Target, cyclopentanol dehydrogenase from bacteria: MLGGAIVNISSIAGLVGHKLSNETYAASKGAVTLLTKSVAVRYAQDQVRCNSIHPCTVDTPMMRELFQDPERQRERLGEVPLGRVATARDVANAALFLASDEASFITGVGLPVDGADGVLK

Starting nanobody, with residues numbered sequentially along each chain: EVQLVESGGGLVQAGGSLRLSCAASGSSAPILVMGWYRQAPGKQRVVVASILDTGRAAYSNSVKGRFTISRDNAKNTVYLQMNSLKPEDTAVYYCWLLDEDLGFYWGQGTQVTVSS

All structures and outcomes here are computed, so every statement about binding is a prediction, not a measurement.

## Step 1: Positions 56 and 59

Problem: Is binding predicted to be tighter or looser after R56T+Y59M in the nanobody?

Solution: Much looser. In CDR2, Arg56 originally rests against the target's helical Leu96, while Tyr59 forms a backbone hydrogen bond with the target's Asp101. The variant has no reliably modelled binding position, and neither replacement can be blamed individually.

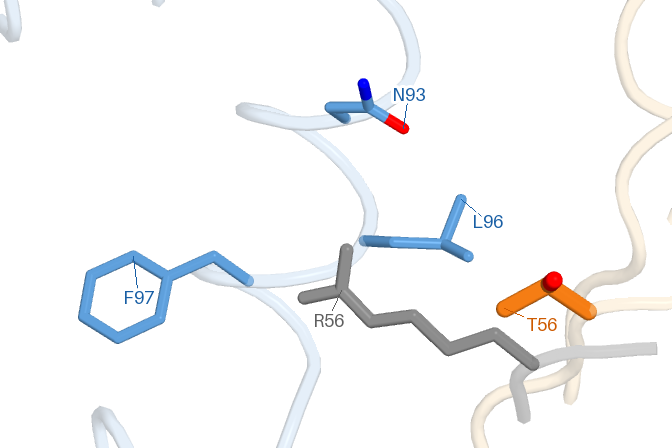
R56T beside target Asn93, Leu96 and Phe97, with the old side chain gray, the new one orange and target residues blue. Each close-up shows one of several predicted models, with close polar atoms joined by dashes; the text counts only contacts that most of the models share.

## Step 2: Position 56

Problem: Is R56V expected to enhance or reduce affinity?

Solution: It is expected to reduce it greatly. This replacement alone leaves the model unable to place the nanobody confidently. Short, branched valine may be unable to lie along target Leu96 as arginine does.

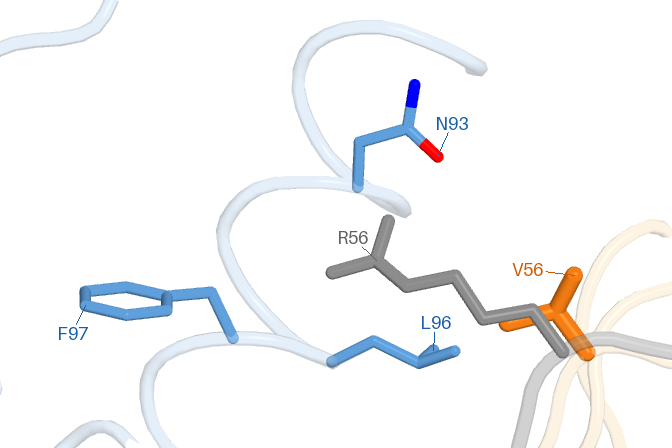
R56V near target Asn93, Leu96 and Phe97.

## Step 3: Positions 99 and 102

Problem: How does D99N+L102H affect predicted binding?

Solution: Unfavourably. In CDR3, residue 99 only grazes target Ala88 before and after, and His102 keeps leucine's contacts with target Val58, Ala88 and Val91. Elsewhere, binder Val46 gains target Ile6, and Tyr59 loses its backbone bond. Polar histidine may suit its nonpolar neighbours poorly, though D99N could also contribute.

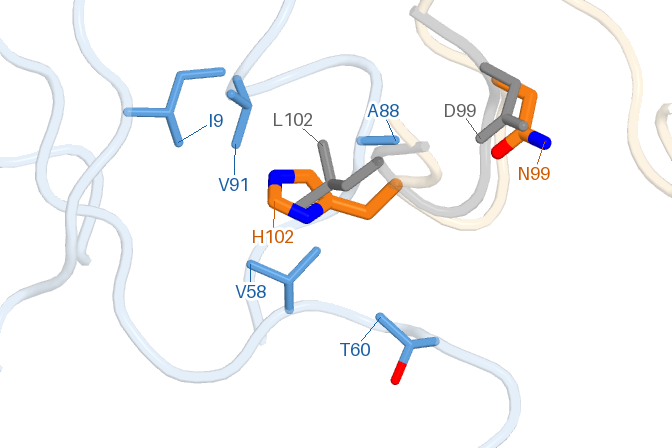
L102H and D99N with target Val58, Ala88 and Val91.

## Step 4: Positions 52 and 56

Problem: Can L52I+R56K out-bind the working design, still the starting sequence, in the prediction?

Solution: No, it falls far short. Both original CDR2 residues press on target Leu96. Isoleucine stays hydrophobic and lysine stays positive, yet no dependable complex emerges. Shape may matter here, through either replacement or both.

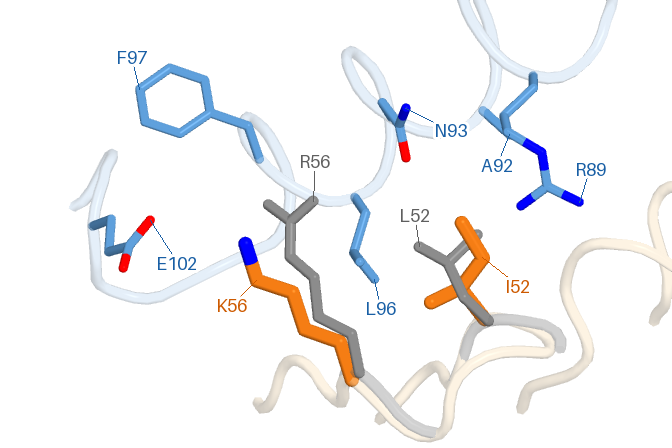
L52I and R56K around target Ala92, Asn93 and Leu96.

## Step 5: Position 56

Problem: Does R56H make modelled binding tighter or looser?

Solution: Far looser, with no trustworthy docking. Histidine is shorter than arginine and mostly uncharged. Arginine's reach and flat, charged tip may both help beside target Leu96, but that contact alone does not explain such sensitivity.

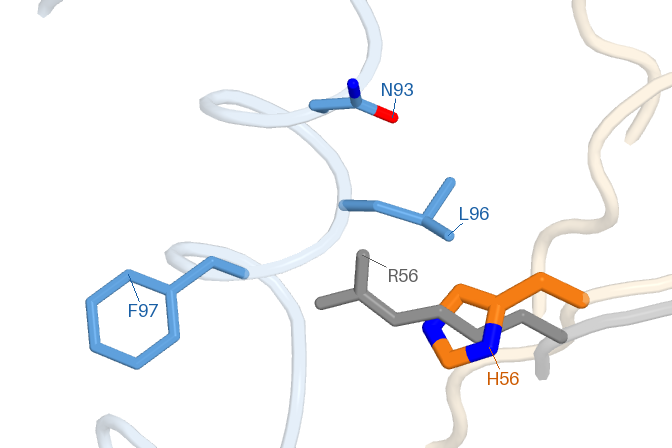
R56H near target Asn93, Leu96 and Phe97.

## Step 6: Positions 56 and 101

Problem: Should R56G+D101S be expected to raise or lower affinity?

Solution: To lower it sharply, and the complex becomes uncertain. Glycine removes the side chain that meets target Leu96. The binder's Asp101, in CDR3, touches target Pro61 and forms a salt bridge with target Arg64, which neutral serine cannot do. The two costs cannot be separated.

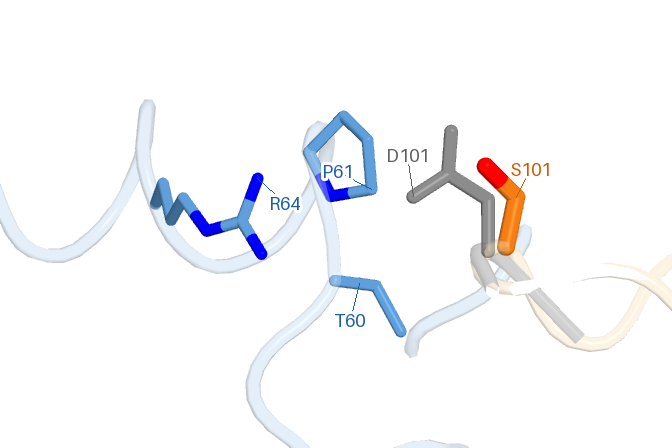
D101S near target Thr60, Pro61 and Arg64.

## Step 7: Position 32

Problem: What is the predicted effect of L32E on binding?

Solution: Strongly unfavourable. Leu32 in CDR1 sits against the target's helical Ala88 and Arg89. Glutamate could in principle pair with that arginine, but the model finds no convincing arrangement. Leucine's nonpolar fit probably matters more than a possible charge pair.

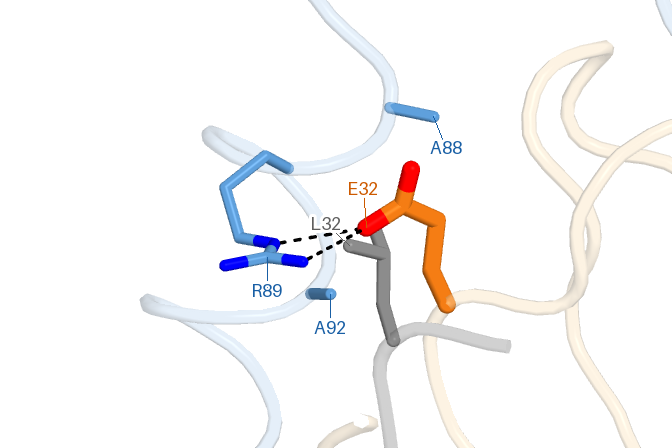
L32E beside target Ala88, Arg89 and Ala92.

## Step 8: Positions 32 and 102

Problem: Is L32F+L102H predicted to beat the working design?

Solution: No, it trails badly and cannot be positioned reliably. Both leucines originally touch target Ala88. Phenylalanine may crowd the helix, while histidine brings polarity to a greasy patch, but neither is tested alone.

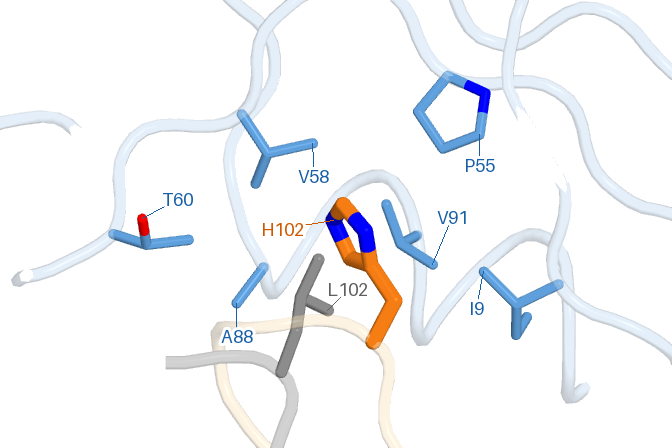
L102H among target Val58, Ala88 and Val91.

## Step 9: Positions 32 and 56

Problem: Tighter or looser predicted binding after L32Y+R56K?

Solution: Much looser, without a credible complex. Tyrosine brings a bulky ring to the site facing target Ala88 and Arg89, and lysine alters the side chain facing target Leu96. Either could be responsible, so the working design keeps Leu32 and Arg56.

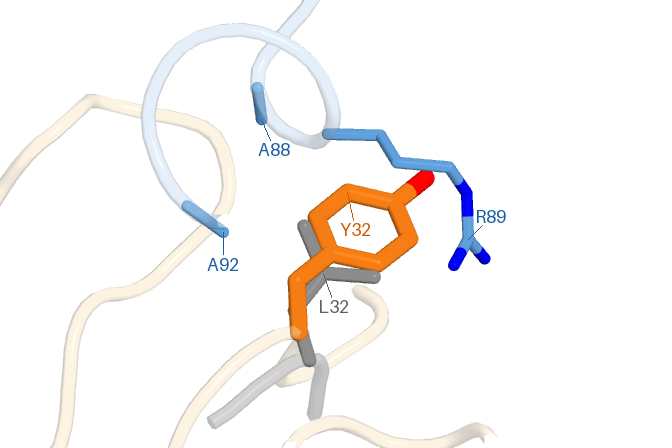
L32Y beside target Ala88, Arg89 and Ala92.

## Step 10: Positions 57 and 102

Problem: Is A57T+L102F expected to be affinity-enhancing or affinity-reducing?

Solution: Expected to be enhancing, and both replacements enter the working design. Phe102 retains target Val58, Ala88 and Val91 and adds Thr60. In CDR2, Thr57 brushes target Leu96, where alanine had no steady contact. Binder Gln44 and Ser50 gain target Ile6 and Leu96 respectively, while Tyr59 loses its backbone bond. A nonpolar ring plausibly fills the patch better, but the credit belongs to the pair.

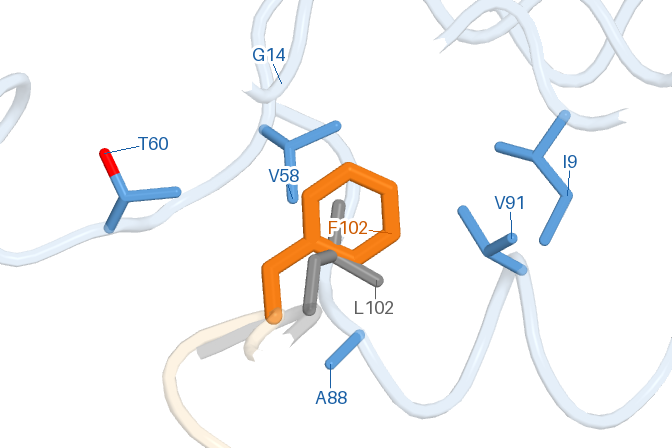
L102F among target Val58, Thr60, Ala88 and Val91.

## Step 11: Positions 59 and 102

Problem: How does modelled binding respond to Y59H+F102W?

Solution: It suffers. Trp102 keeps phenylalanine's partners and also reaches target Ile9. His59, like tyrosine, skims target Ala99 and Asp101, but it no longer brushes Ser100. Tryptophan may be oversized, or histidine may carry the cost. Either way, touching more of the target does not guarantee improvement.

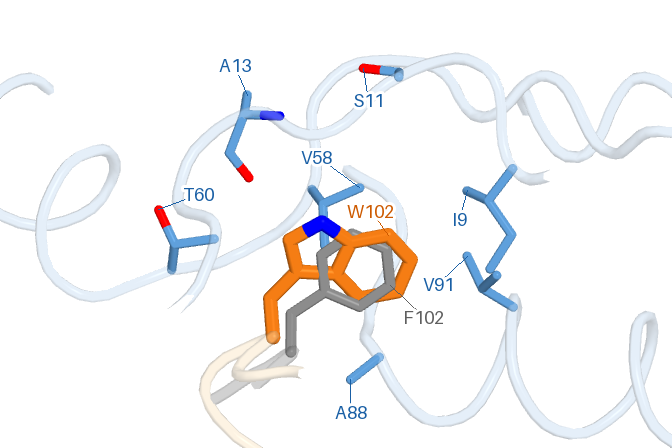
F102W with target Ile9, Val58, Thr60, Ala88 and Val91.

## Step 12: Position 33

Problem: Can V33L out-bind the working design in the model?

Solution: Yes, and it is carried forward. In the working design, CDR1's Val33 leans on target Leu96. Leucine meets Ala92 on the same helix instead, and binder Ser50 loosens its contact with target Leu96. The longer side chain may fit better, though this exchange of contacts does not clearly explain the gain.

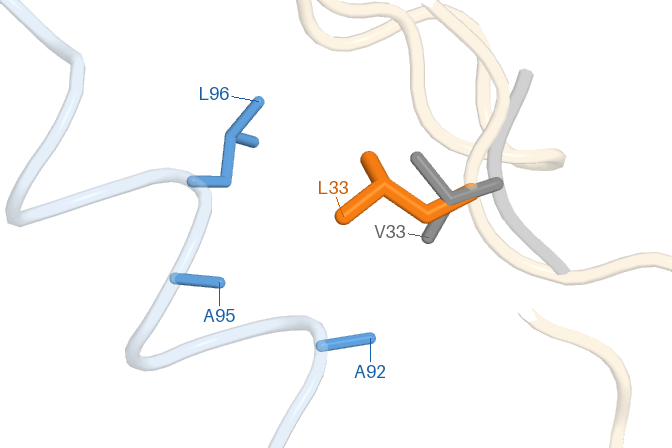
V33L facing target Ala92, Ala95 and Leu96.

## Step 13: Position 105

Problem: Is computed binding tighter or looser with Y105H?

Solution: Neither, really. Neither ring makes steady contact with the target from this CDR3 position, which probably explains the indifference. Tyr105 stays.

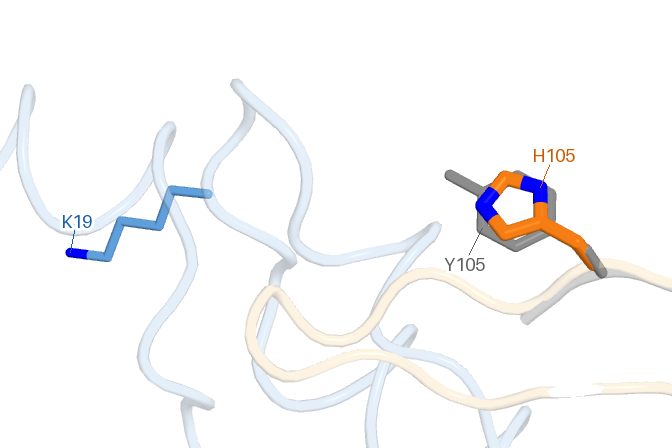
Y105H with target Lys19.

## Step 14: Position 59

Problem: Is Y59F expected to increase or decrease affinity?

Solution: It is expected to do neither. Both residues barely reach target Ala99 and Asp101, so the tyrosine hydroxyl appears to add little. The working design retains Tyr59.

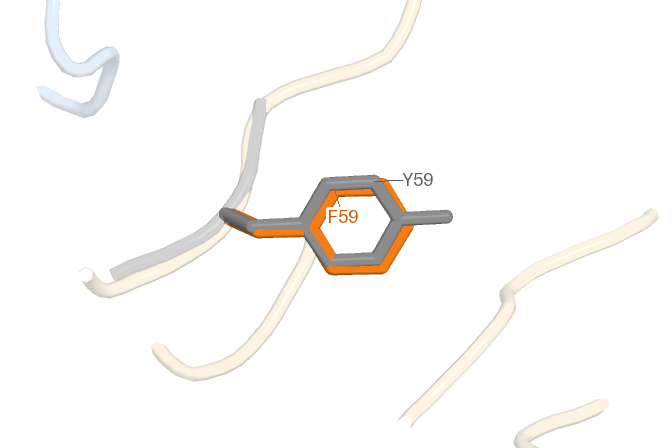
Y59F, with no target residue close enough to be drawn.

## Step 15: Position 50

Problem: What does S50F do to predicted binding?

Solution: It improves it, and Phe50 joins the working design. Serine in CDR2 only grazes target Leu96, whereas phenylalanine lies across Ala95, Leu96 and Ala99. The small alanines probably leave room for the ring to cover this hydrophobic helix face.

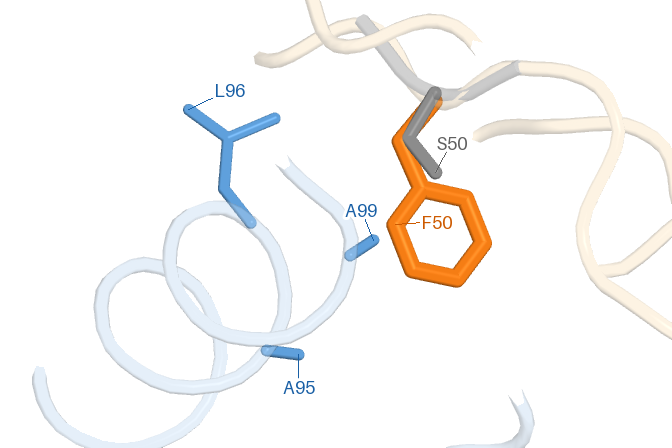
S50F against target Ala95, Leu96 and Ala99.

## Step 16: Position 96

Problem: Is W96M predicted to out-bind the working design?

Solution: No, it roughly ties. The binder's Trp96, in CDR3, just touches target Ile9, while methionine has no steady partner. Binder Leu33 also loses target Ala92, apparently at little net cost. Trp96 stays.

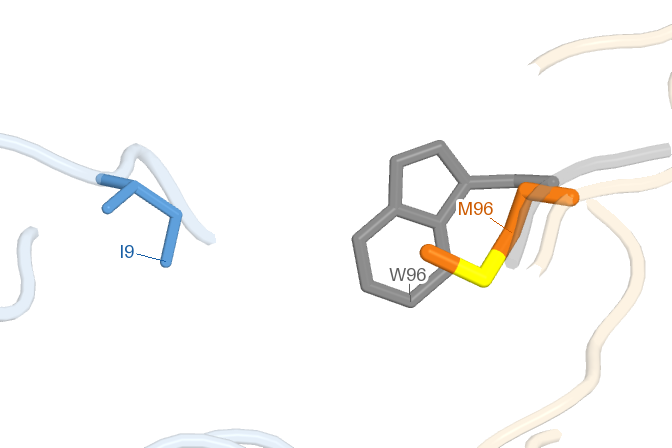
W96M near target Ile9.

## What this target wants

The best design carries V33L+S50F+A57T+L102F. It has a confidently modelled interface and is predicted to bind far better than the start.

Its sequence: EVQLVESGGGLVQAGGSLRLSCAASGSSAPILLMGWYRQAPGKQRVVVAFILDTGRTAYSNSVKGRFTISRDNAKNTVYLQMNSLKPEDTAVYYCWLLDEDFGFYWGQGTQVTVSS

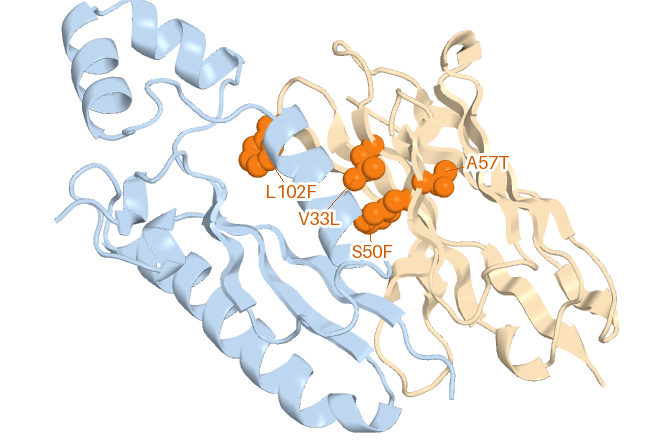
The whole final complex, with the target pale blue, the binder pale orange and side chains that differ from the start as orange spheres.

The predictions favor well-fitted nonpolar side chains along the target helix from Ala88 to Ala99. Leu33 and Phe50 each help individually, and Leu32, Leu52, Ala58 and Leu98 also line this face. Phe102, which arrives together with Thr57, covers the neighbouring patch of target Ile9, Val58, Thr60, Ala88 and Val91.

The modelled interface also keeps salt bridges from binder Asp53, Lys64 and Asp101 to target Arg89, Asp101 and Arg64 respectively. In the framework, Val47 bonds backbone to backbone with target Ala5, Val46 packs on the target's strands, and Gln44 hydrogen-bonds to target Tyr43. None of these is tested alone.

The predictions argue most strongly for keeping Arg56 and Leu32, since every variant that changes either fares far worse. Histidine and tryptophan at 102 also warrant caution, although both appear only in paired replacements. Y59F, W96M and Y105H, at or beyond the edge of the interface, offer no predicted gain.